Mini-ribonuclease 3 is a compact RNA-cleaving enzyme of the RNase III family, and the target here came from Eubacteriales. Its binding site was mostly helical, with exposed hydrophobic side chains, acidic and basic groups, and a neighbouring loop.

Target sequence: MEKGVEEGLIRIIKETFSLAETDLKTYSPLTLAFIGDVVYDLIIRTLVVEQGNAPVNKLHKRVSSLVKASAQMELYHSIEDMLTEEELSIYKRGRNAKSFTTAKNASITEYRSATGLEALIGYLYLDNRLERVLELIKAGLERRSTGAEEKKKESNTQQQEIQQNDSEERG

The starting design was a minibinder of 73 residues: MKKLTEKEKREAKLRIGDLYWQAVQFYKKVIVYNAEADMDKNSQYYKDAMAYYAELVRNYKKAKKELEDHLNA

The binder met the site with two helices, the first supplying most of the contacts. Each round altered the template, meaning the best design up to that point. All structures and changes in binding described here were computational predictions, not experimental observations.

## Round 1: position 21

Swapping W to F at position 21 was predicted to improve binding. On the binder's first helix, tryptophan had rested against the target's F34, whereas phenylalanine reached both L30 and F34. The smaller ring probably fitted this hydrophobic patch more closely, and the variant became the template.

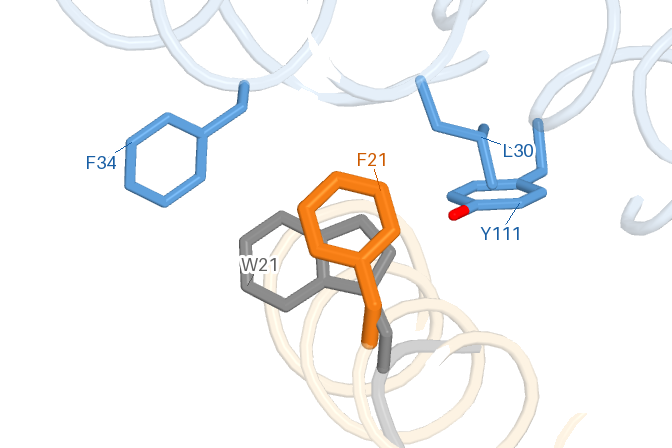
W to F at position 21, with the old side chain in gray, the new in orange, and the target's L30, F34 and Y111 in blue. Dashes in these pictures mark polar contacts in a single prediction; the description keeps to bonds found in a majority of the models.

## Round 2: positions 33 and 49

Y to E at position 33, paired with A to G at position 49, came out behind in the prediction. Glutamate kept tyrosine's contacts with the target's S64, V67 and K68 and added a hydrogen bond to S64. Position 49 only grazed the target's S107 in either form.

Polar contacts appeared elsewhere, but the binder's N34 lost its hydrogen bond to the target's K68, and its A37 left the target's S65. Removing the ring or putting flexible glycine into the second helix could have been responsible. Neither swap was kept.

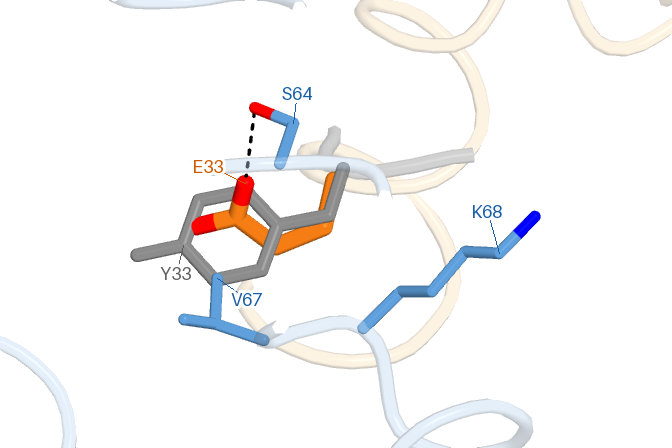
Y to E at position 33, beside the target's S64, V67 and K68.

## Round 3: positions 21 and 30

Combining F to L at position 21 with V to N at position 30 gave a poorer predicted binder, so the template stood. Leucine held neither L30 nor F34 of the target. Asparagine hydrogen-bonded to the backbone of the target's S107, which valine had merely brushed. The vacated hydrophobic patch may have cost more than that bond returned, although the swaps were not tested separately.

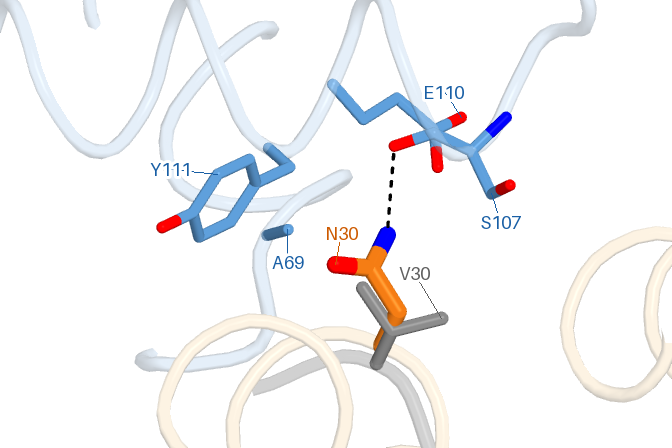
V to N at position 30, near the target's A69, S107, E110 and Y111.

## Round 4: positions 22 and 34

Together, Q to Y at position 22 and N to Q at position 34 were predicted to be deleterious and were dropped. Tyrosine retained the target's K98 and Y111 as partners and also reached L30. Glutamine at position 34 touched the target's K68 without asparagine's hydrogen bond, and the binder's A37 again parted from the target's S65. These losses may have outweighed the broader contact at position 22.

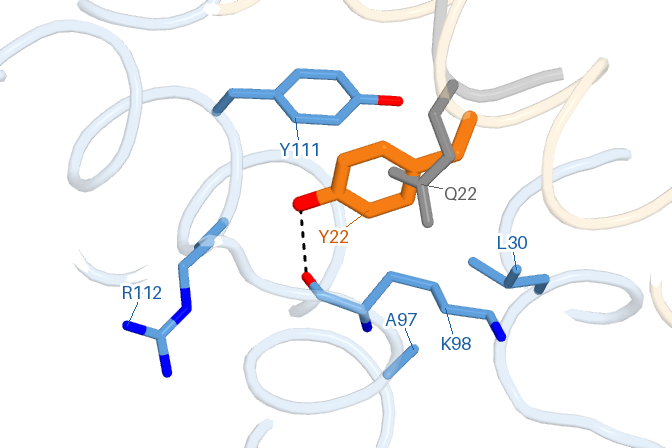
Q to Y at position 22, with target residues including L30, K98 and Y111.

## Round 5: position 22

Q to M at position 22 was predicted to be neutral. Methionine stayed against the target's K98 and exchanged glutamine's hydrogen bond to Y111 for nonpolar contact with F100. The trade appeared roughly even, and the template kept glutamine.

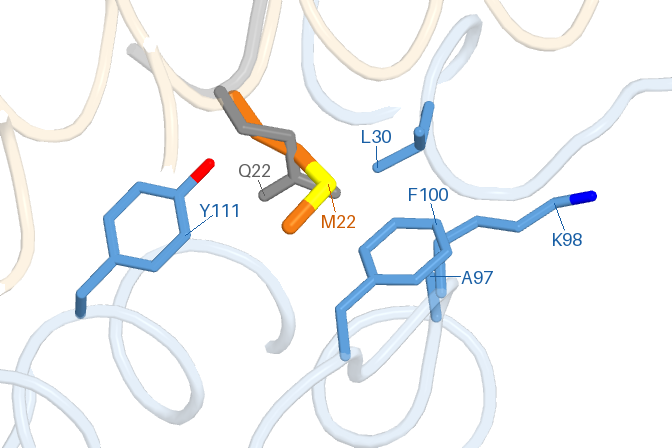
Q to M at position 22, with target residues including K98, F100 and Y111.

## Round 6: position 36

Changing E to D at position 36 left predicted binding about level. Glutamate had hydrogen-bonded to the target's S64, while the shorter aspartate lay against H60 and bonded there instead. One polar partner seemed as useful as the other, and the template was unchanged.

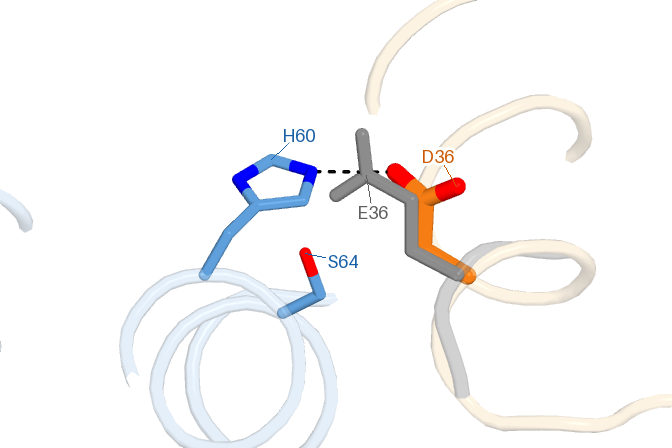
E to D at position 36, beside the target's H60 and S64.

## Round 7: position 33

The swap of Y to W at position 33 was predicted to impair binding and was set aside. Tryptophan added the target's V63 to the existing contacts with S64, V67 and K68. Around it, however, the binder's N34 and E36 lost their hydrogen bonds, and its A37 lost touch with the target's S65. The larger ring plausibly found room at its neighbours' expense.

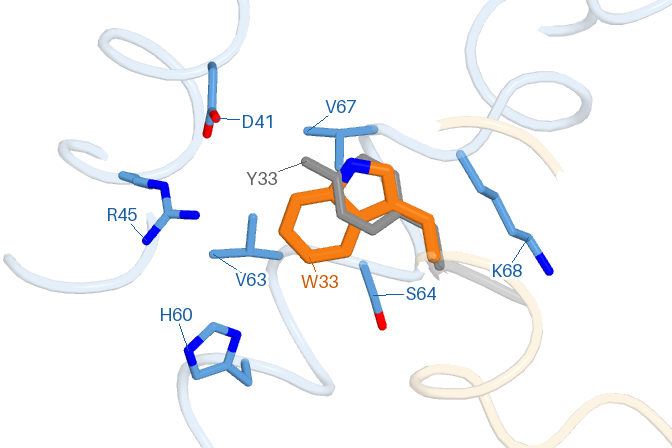
Y to W at position 33, among target residues including V63, S64, V67 and K68.

## Round 8: position 49

A to S at position 49 made no clear difference to the prediction. Serine's hydroxyl turned a glancing contact with the target's S107 into a hydrogen bond, and the binder's D18 gained a salt bridge to the target's K98. Polar groups must shed water to pair up, which may have cancelled the gain. Alanine stayed.

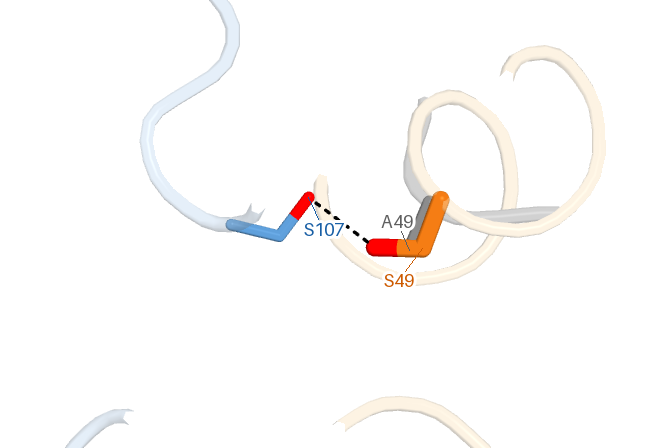
A to S at position 49, next to the target's S107.

## Round 9: position 33

With Y to N at position 33, the design came out about even in the prediction and did not replace the template. Asparagine gave up the target's S64 and V67, touching only K68. The binder's N34 lost its hydrogen bond, while its Q25 gained one to the target's D37. The ring therefore seemed dispensable, making its removal alone an unlikely explanation for round 2.

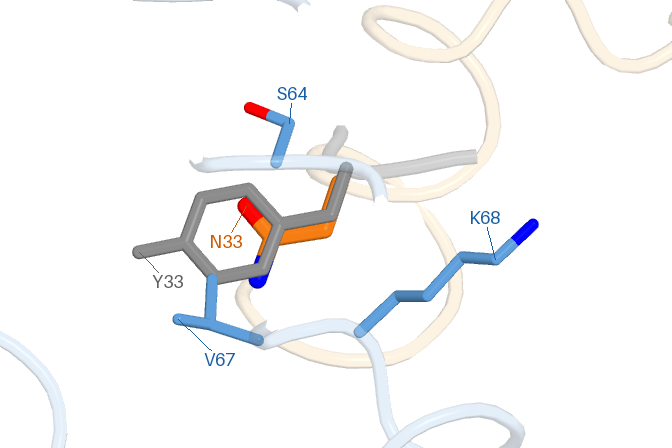
Y to N at position 33, beside the target's S64, V67 and K68.

## Round 10: position 38

D to G at position 38 came out ahead in the prediction and entered the template. Aspartate, in a binder loop, had formed a salt bridge with the target's K61, whereas glycine made no lasting contact. The contacts did not explain the gain. Glycine allows backbone angles that other residues disfavor, so it may have eased strain in the loop.

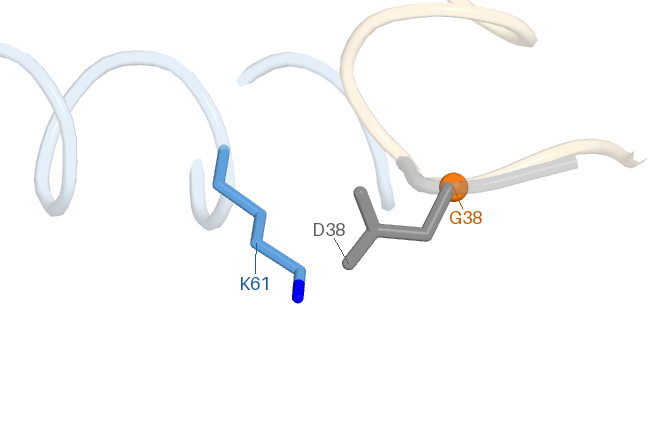
D to G at position 38, near the target's K61.

## Round 11: positions 25 and 52

Q to H at position 25 and Y to L at position 52 jointly produced a better predicted binder, and both were carried forward. Histidine lay against the target's Y111, as glutamine had, and added hydrogen bonds to Y111 and E118. On the second helix, leucine kept the target's I108 and exchanged T101 for F100, a more hydrophobic partner.

The binder's K29 also gained hydrogen bonds to the target's Q72 and the backbone of V67, though it no longer nestled against E118. The richer polar network, the nonpolar fit or both could have accounted for the result.

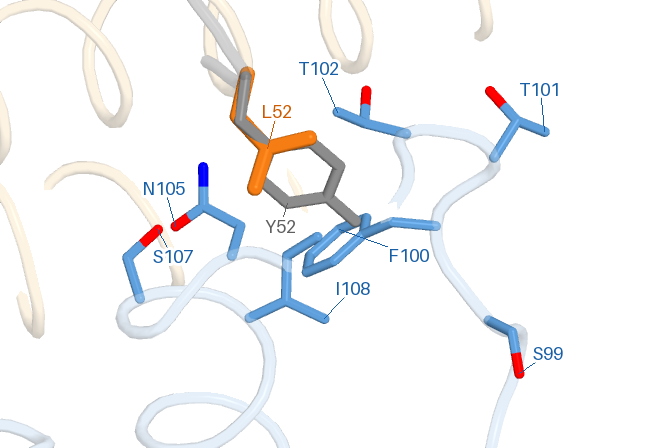
Y to L at position 52, among target residues including F100, T101 and I108.

## Round 12: position 45

The prediction for Y to E at position 45 was neutral, and tyrosine remained. It had covered the target's A106, S107 and E110 and hydrogen-bonded to E110, while glutamate found no stable partner. Either this patch contributed little, or new contacts elsewhere, such as that of the binder's L52 with the target's N105, compensated.

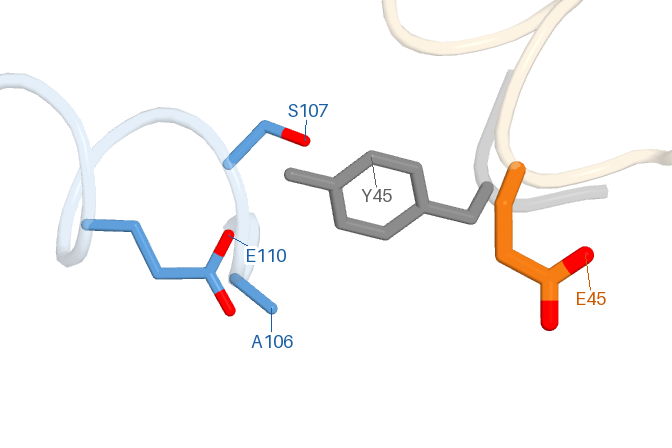
Y to E at position 45, near the target's A106, S107 and E110.

## Round 13: position 55

Predicted binding held steady after E to Q at position 55, which was not adopted. A hydrogen bond to the target's T101 faded to a marginal contact, and the binder's L52 slipped off the target's F100. Neither these contacts with the target loop nor the negative charge appeared essential.

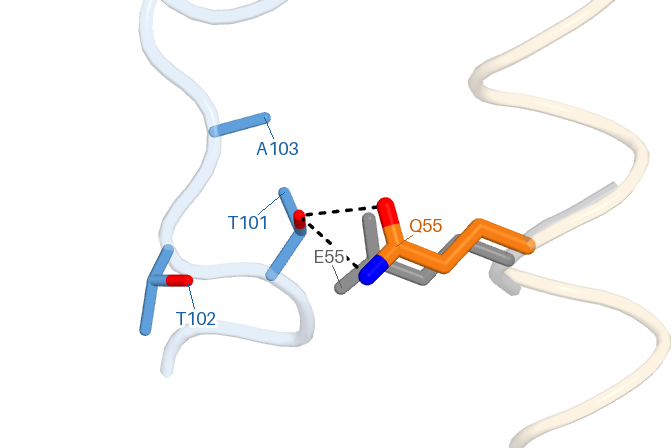
E to Q at position 55, beside the target's T101, T102 and A103.

## Round 14: positions 36 and 37

E to D at position 36 with A to D at position 37 roughly matched the template in the prediction, and neither was retained. Position 36 again switched from the target's S64 to H60. Aspartate at position 37 stayed against the target's S65, adding a backbone hydrogen bond to K61 and a salt bridge with K68. The binder's N34 lost its own bond to K68, so that lysine may simply have changed partners.

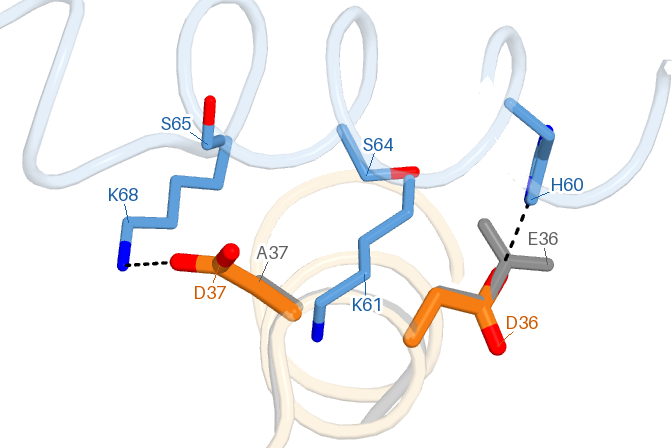
E to D at position 36 and A to D at position 37, with the target's H60, K61, S64, S65 and K68.

## Round 15: position 21

F to N at position 21 was predicted to be deleterious, so phenylalanine stayed. Asparagine lost hold of the target's L30 and F34, and the binder's Q22 also left L30. A small polar amide was presumably a poor match for this hydrophobic surface, an inference consistent with round 3.

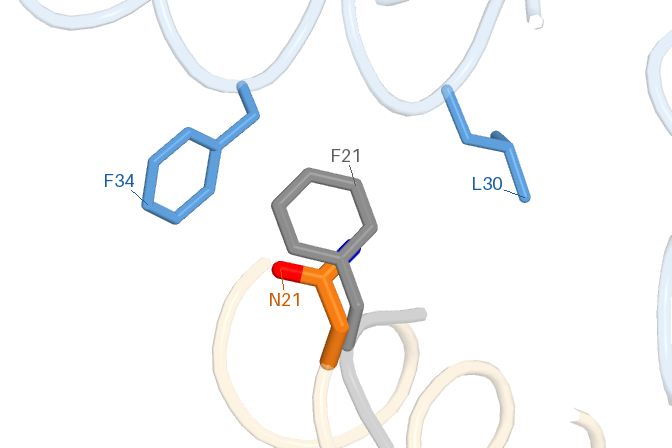
F to N at position 21, near the target's L30 and F34.

## Round 16: position 26

Swapping F to Q at position 26 put the design behind in the prediction, leaving the template as it was. The ring had sat among the target's F100, S107 and Y111, whereas glutamine offered only a hydrogen bond to S107. The target's Y111 also lost its hydrogen bond with the binder's H25 and its contact with V30. The binder's R15, D18 and L19 now met the target's F100, but apparently could not replace the aromatic packing.

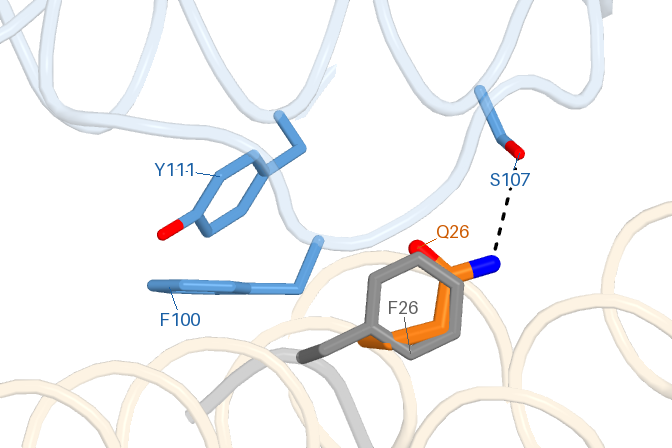
F to Q at position 26, among the target's F100, S107 and Y111.

## The design and its site

The best design was the template from round 11, a far better predicted binder than the start, with a confidently modelled interface. It carried W to F at position 21, Q to H at position 25, D to G at position 38 and Y to L at position 52.

Final sequence: MKKLTEKEKREAKLRIGDLYFQAVHFYKKVIVYNAEAGMDKNSQYYKDAMALYAELVRNYKKAKKELEDHLNA

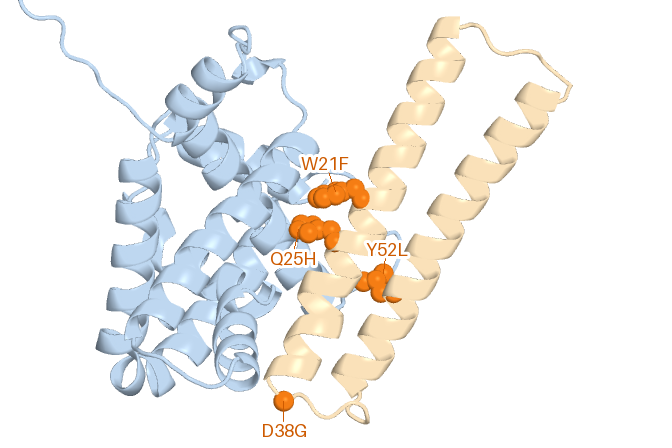
The whole final complex, with the target in pale blue, the binder in pale orange and the side chains that differ from the start as orange spheres.

The predictions favored phenylalanine at binder positions 21 and 26, the first against the target's L30 and F34 and the second against its F100 and Y111. They also favored glycine at loop position 38 and, as a pair, hydrogen-bonding histidine at 25 with nonpolar leucine at 52. The binder's K28 and K29 supplied positive charge opposite the target's D37 and E118, although neither lysine was varied.

Binder positions 22, 33, 36, 37, 45, 49 and 55 each tolerated at least one substitution, and extra polar contacts there brought no clear predicted gain. The predictions disfavored polar amides in place of either phenylalanine, and bulky tryptophan at 21 or 33. Every variant that separated the binder's A37 from the target's S65 also fell behind, suggesting that the end of the first helix was best kept close to the target.